# Mutating a nanobody against Asticcacaulis YjbR

The target is the YjbR protein from Asticcacaulis: MVDSALVHELVAVLPGAINDSTPERLIFSVRGRGFAWTFMQRDTPKQKRWPNRDVLAVSCPLDHKELLIEAAPDIFFDDAHYRGYPAVLVRLPAISADELANLLARAHAMQLNKPLKPKRPRQ

The starting nanobody, numbered sequentially along its chain: QVQLVETGGGLVQAGGSLRLSCAASGNISNAFILGWYRQAPGKQRELVAAILGPDGTSYADSVQGRFTISRDNAKNAVYLQMNSLTPEDTAVYFCNARSISPRNRRSVEEYWGQGTQVTVSS

Computed backbone of the complex, before any changes:
Amino acid sequence: MVDSALVHELVAVLPGAINDSTPERLIFSVRGRGFAWTFMQRDTPKQKRWPNRDVLAVSCPLDHKELLIEAAPDIFFDDAHYRGYPAVLVRLPAISADELANLLARAHAMQLNKPLKPKRPRQ
Amino acid sequence: QVQLVETGGGLVQAGGSLRLSCAASGNISNAFILGWYRQAPGKQRELVAAILGPDGTSYADSVQGRFTISRDNAKNAVYLQMNSLTPEDTAVYFCNARSISPRNRRSVEEYWGQGTQVTVSS
Repeated sequence: MVDSALVHELVAVLPGAINDSTPERLIFSVRGRGFAWTFMQRDTPKQKRWPNRDVLAVSCPLDHKELLIEAAPDIFFDDAHYRGYPAVLVRLPAISADELANLLARAHAMQLNKPLKPKRPRQ
Repeated sequence: QVQLVETGGGLVQAGGSLRLSCAASGNISNAFILGWYRQAPGKQRELVAAILGPDGTSYADSVQGRFTISRDNAKNAVYLQMNSLTPEDTAVYFCNARSISPRNRRSVEEYWGQGTQVTVSS
């Protein structure tokens, strides 16, 4: 069973990863781009969002997200706020440690390899 | 336990190529990070190239476009193709792997090879 402590250990070994997590919310980024964070759930339109510690949002290309959800809907799912957004929702109690490690490493690489901002002006 | 062994190092002229191999005694297909590091005399060890998850890669700026990291899960091996070598690439090159501990499925284990020398002459 995967919990937030394992998520912290997996992210700690990813090059350049920044941990801005609080006790209630996981927040991970690389080069200023988020790649994994606690899902802020809303059960009805009028309720405040709450941090669902059993669900991790993980950056993911949209075509891969659709494949993951189709292949293993007991692990991977989507939310109305995430429709069309390149992140998949992951049920931590359902995913294996090895699969989560690979998913996090892939998400980290996705954000690490995005094109950089334009270089500083020439002098 | 995983043991990593680097091969393919040696002496090469500037502009030349080498291919480093890293053979593993244990299964590295479950490693979620595989990497090559290097350390030149008097310098800190630095990351050269990494495979991040199943297909992500990262390269140091100094080797981008010249070096290619790859893996072969069937042969349980990691490779570094090094092209357009310069004397600044002279270093001991180390293979590295990180995976979930087989004894404790809640911790990460890290494995290093002993290193292989690459010397690039002008």

All structures and binding effects here are computed predictions that only experiments could confirm.

## Candidate 1: R106Y

Should R106Y be adopted in CDR3, the target is predicted to be held far more weakly. The binder's arginine forms a salt bridge with target D3 and a hydrogen bond to the backbone of target M1. Tyrosine lacks the charge for that bridge, which may be why no reliable binding pose emerges. The starting design remains the parent, the best design so far.

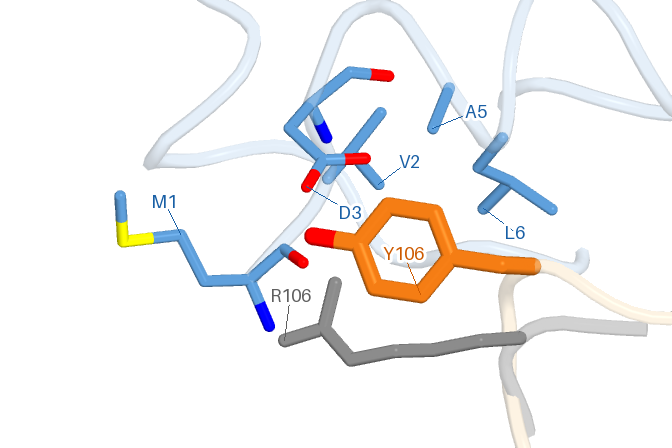
R106Y laid onto the parent's pose near target M1 and D3, with the old side chain gray, the new one orange and target residues blue. These views use one predicted model apiece and draw its polar contacts as dashes; the discussion ignores those that don't recur across predictions.

## Candidate 2: R98V

Variant R98V, modelled against the target, shows a gain in affinity. In CDR3, the arginine rests against target V13 and hydrogen-bonds to its backbone. Valine keeps only the packing, and binder F32 loses touch with target N102. A compact nonpolar side chain may suit V13, though the contacts alone do not explain the gain. This candidate becomes the parent.

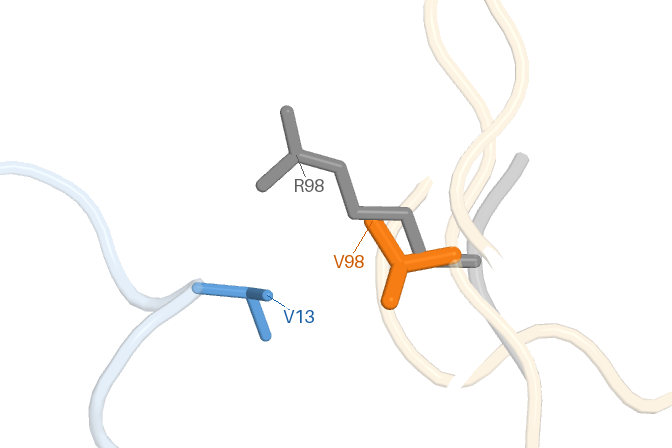
R98V beside target V13.

## Candidate 3: I33L and S58Y

With I33L and S58Y, predicted affinity rises above the parent's. In CDR1, position 33 trades target V13 and L14 for P15. In CDR2, tyrosine meets target L112 as serine did, but offers it a broad ring. Either mutation could be responsible, and both are carried forward.

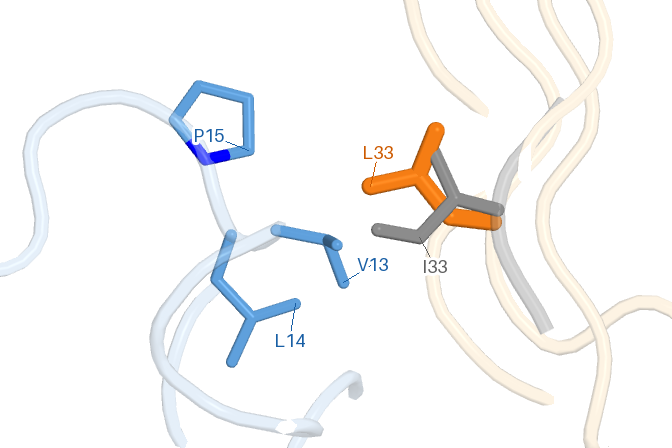
I33L with target V13, L14 and P15.

## Candidate 4: F32H, G53D and R105H

Should F32H, G53D and R105H be adopted, a far weaker hold is expected. The binder shifts to a different pose. Its CDR1 residue 32 leaves target L10, V13, A101 and N102 for G16, I18 and R31, while its D53 grazes target G16. Binder H105 meets target I18 and D20, giving up arginine's salt bridge to target D98. The new contacts, hydrogen bonds included, apparently cannot replace the old ones, and the parent stays.

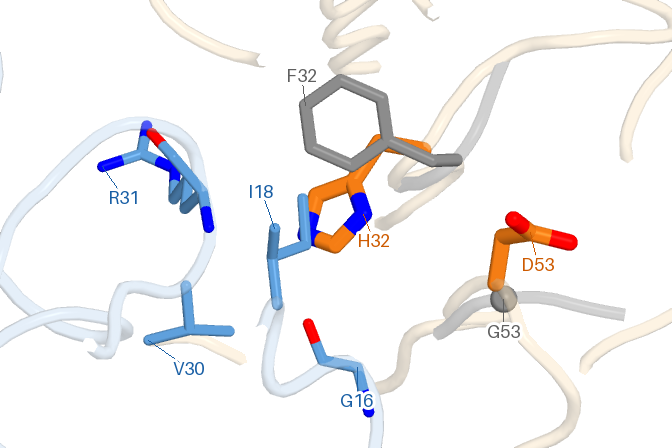
F32H and G53D near target G16, I18 and R31, with the parent laid onto the new pose.

## Candidate 5: F32L, I100L and S107I

The variant with F32L, I100L and S107I shows a large loss in computed affinity. Binder L32 only brushes target L10 and A101, L100 loses target A101, and I107 finds no lasting partner. CDR2 gains contact with target P15 but loses A105, A109 and N113. Although binder R106 regains its bond to target M1, the looser nonpolar fit seems to matter more. None of the mutations is kept.

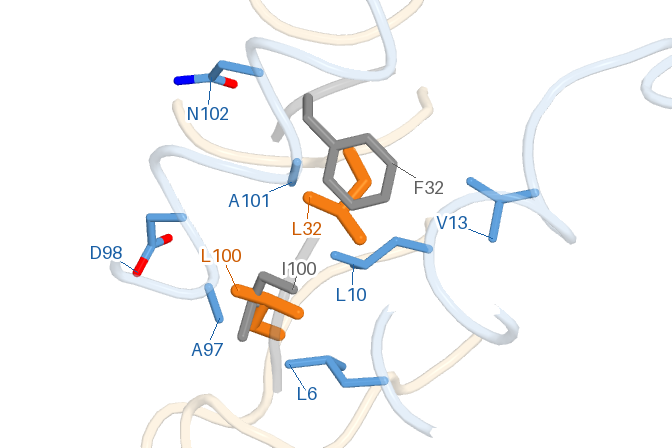
F32L and I100L among target L10, V13, A97, D98 and A101.

## Candidate 6: G56L and V108I

With G56L and V108I, predicted affinity sinks far below that of the parent, which is retained. In CDR2, leucine reaches target R106 and A109, where glycine made little contact. In CDR3, however, position 108 moves from target E9 and L10 to V13, losing its backbone hydrogen bond to E9. Binder P54 also leaves target N102. These losses may outweigh the added packing.

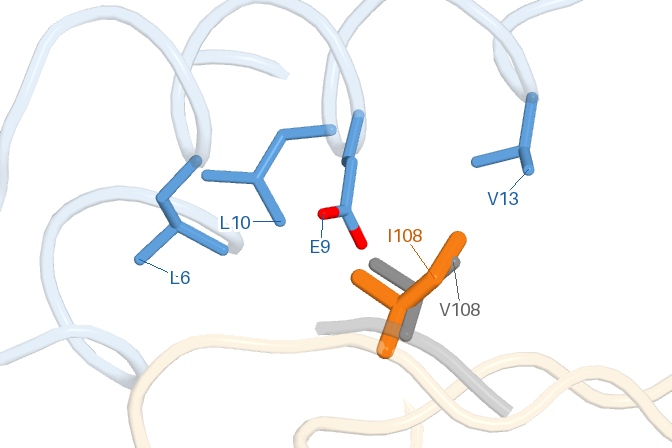
V108I with target E9, L10 and V13.

## Candidate 7: G56L and V98H

Should G56L and V98H be adopted, the target is expected to be held about equally tightly. Binder L56 lies against target R106, A109 and M110, while H98 takes over valine's contact with target V13. The mutations may each be neutral or may cancel out. The parent is unchanged.

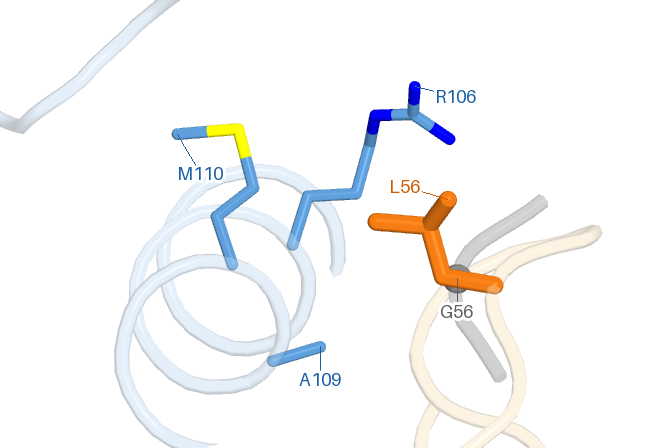
G56L beside target R106, A109 and M110.

## Candidate 8: G53D

Variant G53D, modelled against the target, shows a large loss in affinity and is discarded. This CDR2 glycine skims target N102 and A105, and with aspartate there is no dependable pose. There is plausibly too little room, or too little water, for a charged side chain so near the target helix.

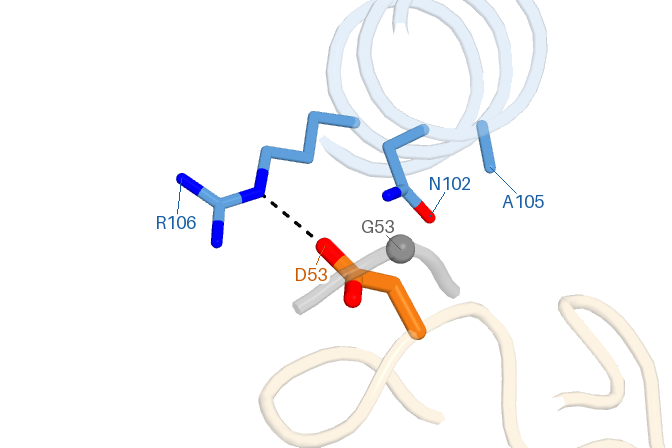
G53D near target N102, A105 and R106.

## Candidate 9: F32L and I100L

With F32L and I100L, predicted affinity falls far below the parent's. Binder L32 retains target L10 and A101 but misses V13 and N102, which the larger ring reached. Binder L100 loses target A101, and binder L52 and V108 lose target A105 and L10 respectively, despite new CDR2 contacts elsewhere. The pair is thus damaging even without the S107I of candidate 5, and is dropped.

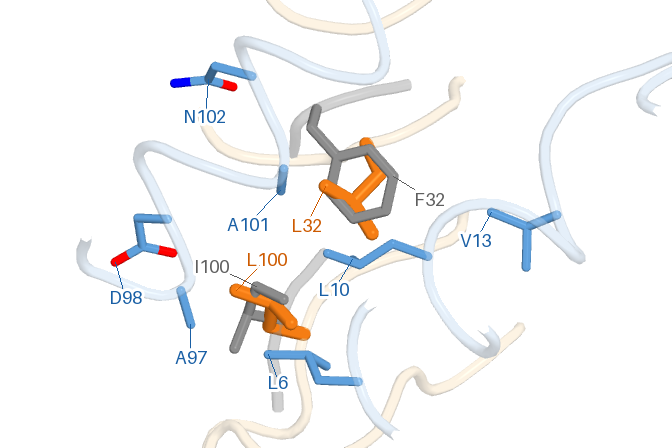
F32L and I100L facing target L10, V13, A97, A101 and N102.

## Candidate 10: Y58W, I100E and S107T

Should Y58W, I100E and S107T be adopted, binding is predicted to weaken greatly. No trustworthy pose emerges, so only the old contacts offer clues. Binder Y58 lies on target L112, S107 is peripheral, and I100 covers target A97, D98 and A101. Glutamate could be repelled by D98, but its effect is not isolated. The parent stands.

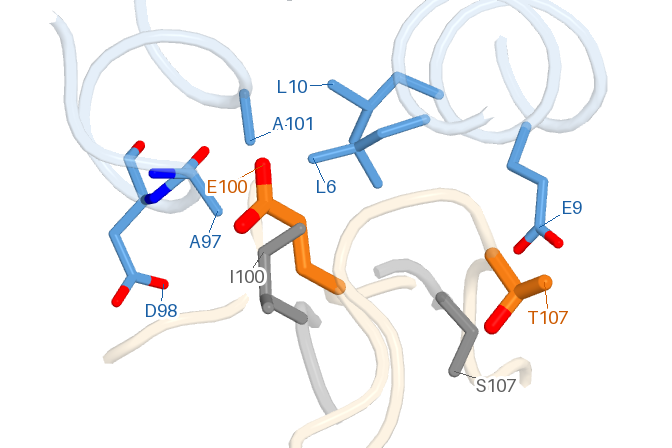
I100E and S107T laid onto the parent's pose near target L6, E9, D98 and A101.

## Candidate 11: V98H and V108I

The variant with V98H and V108I shows essentially no change in computed affinity. Binder H98 still touches target V13, and I108 lies against target E9 and L10 without the backbone hydrogen bond. New contacts from binder L33 to target V13 and from binder L52 to target P15 may compensate. Neither mutation is taken up here.

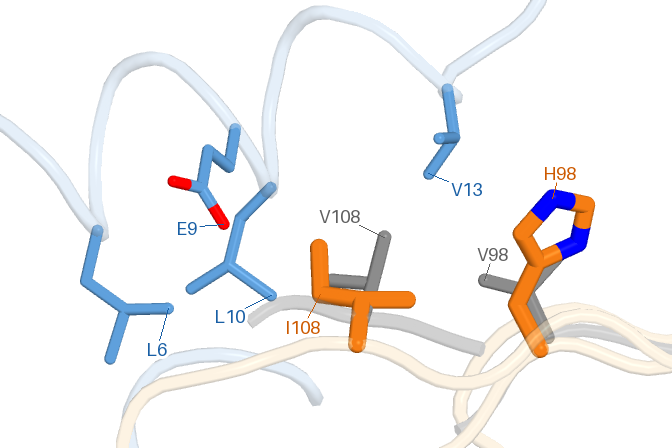
V108I and V98H with target E9, L10 and V13.

## Candidate 12: F32G, L52D and T57I

With F32G, L52D and T57I, predicted affinity drops far below the parent's, and the binder cannot be placed reliably. Glycine removes the ring that covers target L10 and V13, while aspartate brings charge to the nonpolar target A105 and A109. Binder T57 bonds to target N113 through backbone, so the effect of replacing its side chain is harder to judge. All three are set aside.

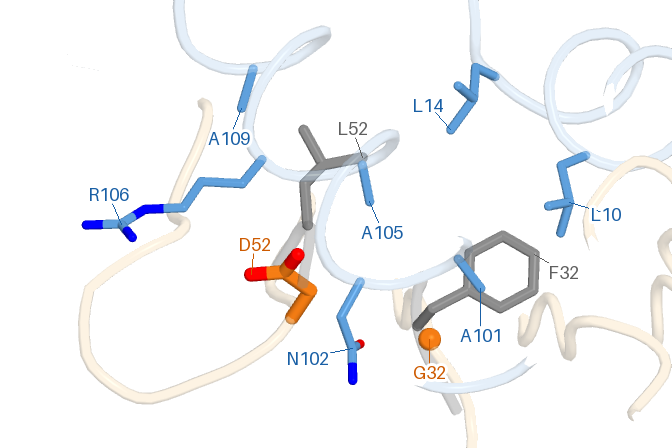
L52D and F32G laid onto the parent's pose near target L10, A101, A105 and A109.

## Candidate 13: F32D

Should F32D be adopted, the target is predicted to be held far more weakly. Phenylalanine nestles among target L10, V13, A101 and N102, whereas aspartate yields no convincing pose. This single mutation shows that position 32 matters by itself, probably because a small charged group can neither fill nor suit this mostly hydrophobic patch. The parent keeps F32.

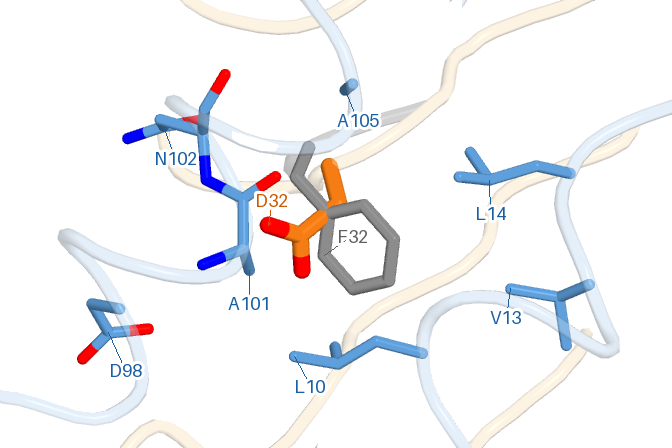
F32D laid onto the parent's pose among target L10, V13, A101 and N102.

## Candidate 14: L52M, Y58N and S107V

The variant with L52M, Y58N and S107V shows a large loss in modelled affinity, with no clear pose. Flexible methionine may fit target A105 and A109 less snugly than leucine, and asparagine offers target L112 less surface than tyrosine. Binder S107 only grazes target L6 and E9. The effects cannot be separated, and the parent stays.

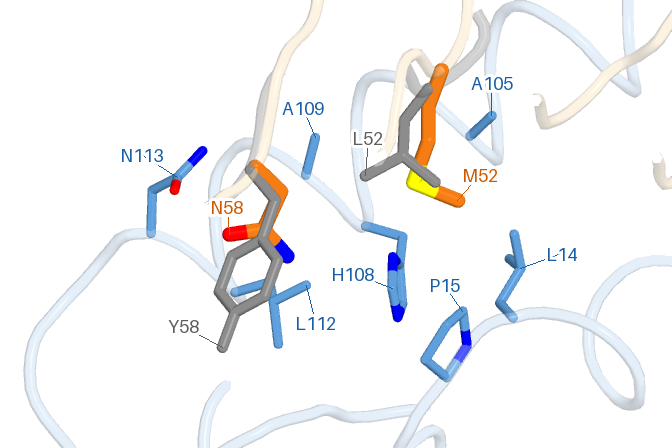
L52M and Y58N laid onto the parent's pose near target A105, A109 and L112.

## Candidate 15: G56L, Y58S and V108I

With G56L, Y58S and V108I, predicted affinity climbs above the parent's. Binder L56 covers target R106, A109 and M110, and the restored S58 hydrogen-bonds to target N113 in place of tyrosine's packing against L112. Binder I108 touches target E9 and V13 and keeps the backbone bond to E9, while binder P54 loosens from target N102.

Candidate 6 differs only in having Y58, so serine makes the difference in this background, perhaps by letting both enlarged side chains settle. All three mutations pass into the new parent.

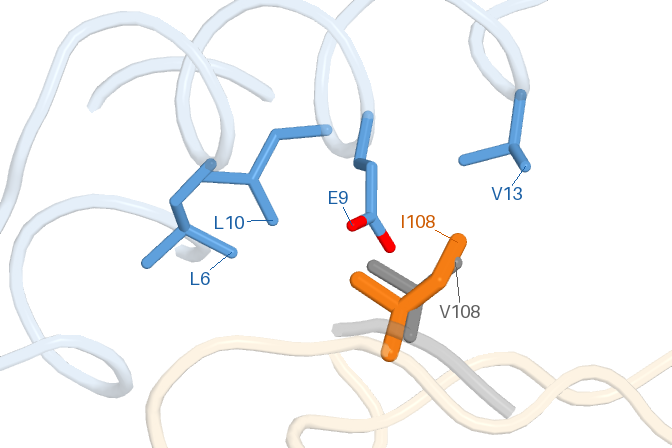
V108I alongside target E9, L10 and V13.

## Candidate 16: F32V, T57S and V98W

Should F32V, T57S and V98W be adopted, far weaker binding is expected, and no reliable pose is found. Valine probably cannot span the patch under binder F32, which now includes target A105, and tryptophan may crowd target V13. Serine could in principle preserve the backbone bond to target N113. No single cause is established, and the candidate is dropped.

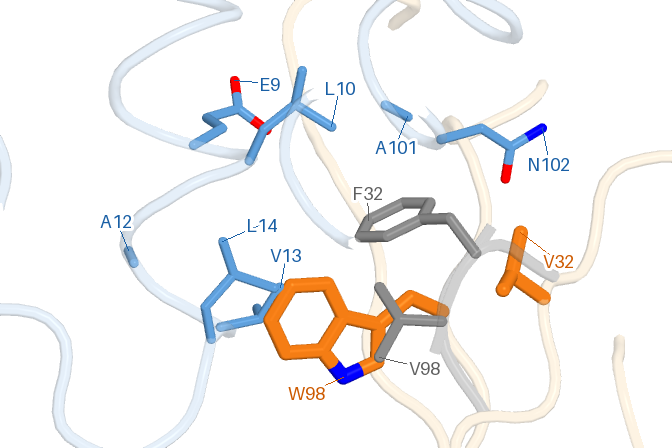
F32V and V98W laid onto the parent's pose near target L10, V13 and A101.

## Candidate 17: I100L

Variant I100L, modelled against the target, shows a loss in affinity. Leucine keeps target A97 and D98 but loses A101, as in candidates 5 and 9. The two side chains are isomers, so shape is the likely cause: isoleucine branches nearer the backbone. The parent keeps I100.

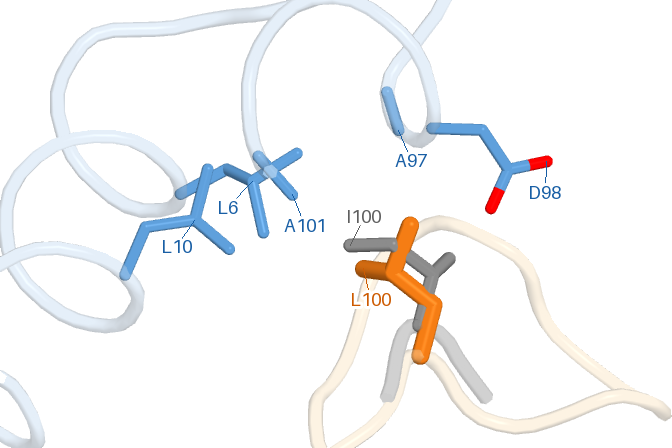
I100L with target A97, D98 and A101.

## Candidate 18: P54R, S58R and S107T

With P54R, S58R and S107T, predicted affinity sinks far below the parent's, leaving the pose uncertain. Binder P54 and S107 hardly contact the target, but S58 hydrogen-bonds to target N113. The arginines may disrupt that bond, reshape CDR2 or be repelled by target R106. The parent is retained.

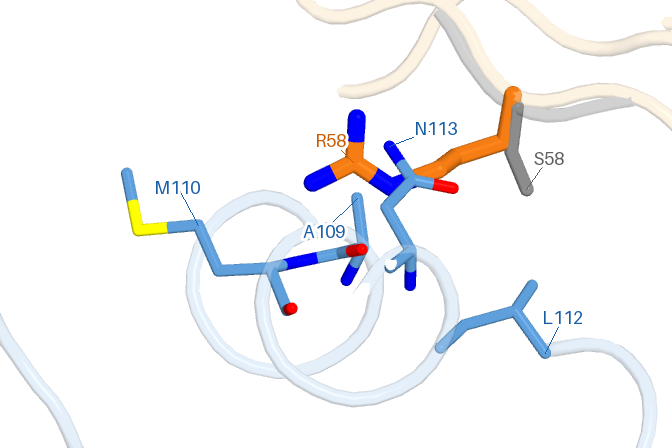
S58R laid onto the parent's pose near target L112 and N113.

## What the predictions favor

The best design is candidate 15, which carries I33L, G56L, R98V and V108I and is predicted to bind far better than the start: QVQLVETGGGLVQAGGSLRLSCAASGNISNAFLLGWYRQAPGKQRELVAAILGPDLTSYADSVQGRFTISRDNAKNAVYLQMNSLTPEDTAVYFCNAVSISPRNRRSIEEYWGQGTQVTVSS

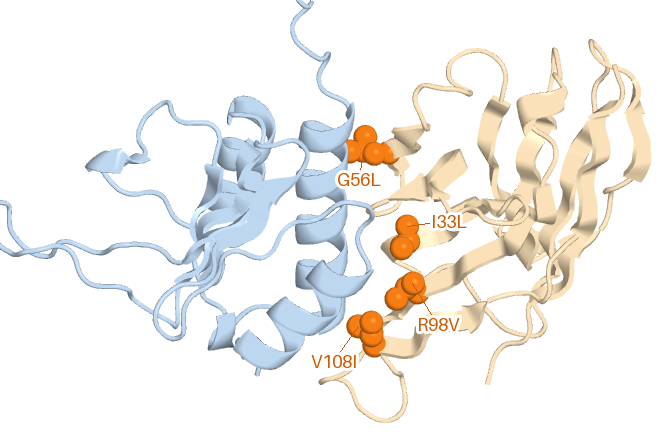
The final complex, with the target pale blue, the binder pale orange and side chains that differ from the start as orange spheres.

Against this mostly helical site, the predictions favor closely fitted hydrophobic side chains. The clearest preferences are binder F32, spanning target L10, V13, A101, N102 and A105, and binder I100, reaching target A101. Valine is preferred to arginine at binder position 98, beside target V13. Binder L52 and L56 cover the target helix from A105 to M110, and binder I108 meets target E9 and V13, though their separate contributions are untested.

Polar contacts surround this packing. Binder D55, D61 and R105 form salt bridges with target R106, R31 and D98 respectively, and binder T57 and S58 hydrogen-bond to target N113. Serine is favored over tyrosine at 58 when L56 and I108 are both present.

In the binder, the predictions argue against shrinking or charging F32, putting aspartate at G53, exchanging I100 for leucine, or replacing R106 with tyrosine. Acidic residues at 52 or 100 and arginines at 54 or 58 also look unfavorable, although they appear only alongside other mutations.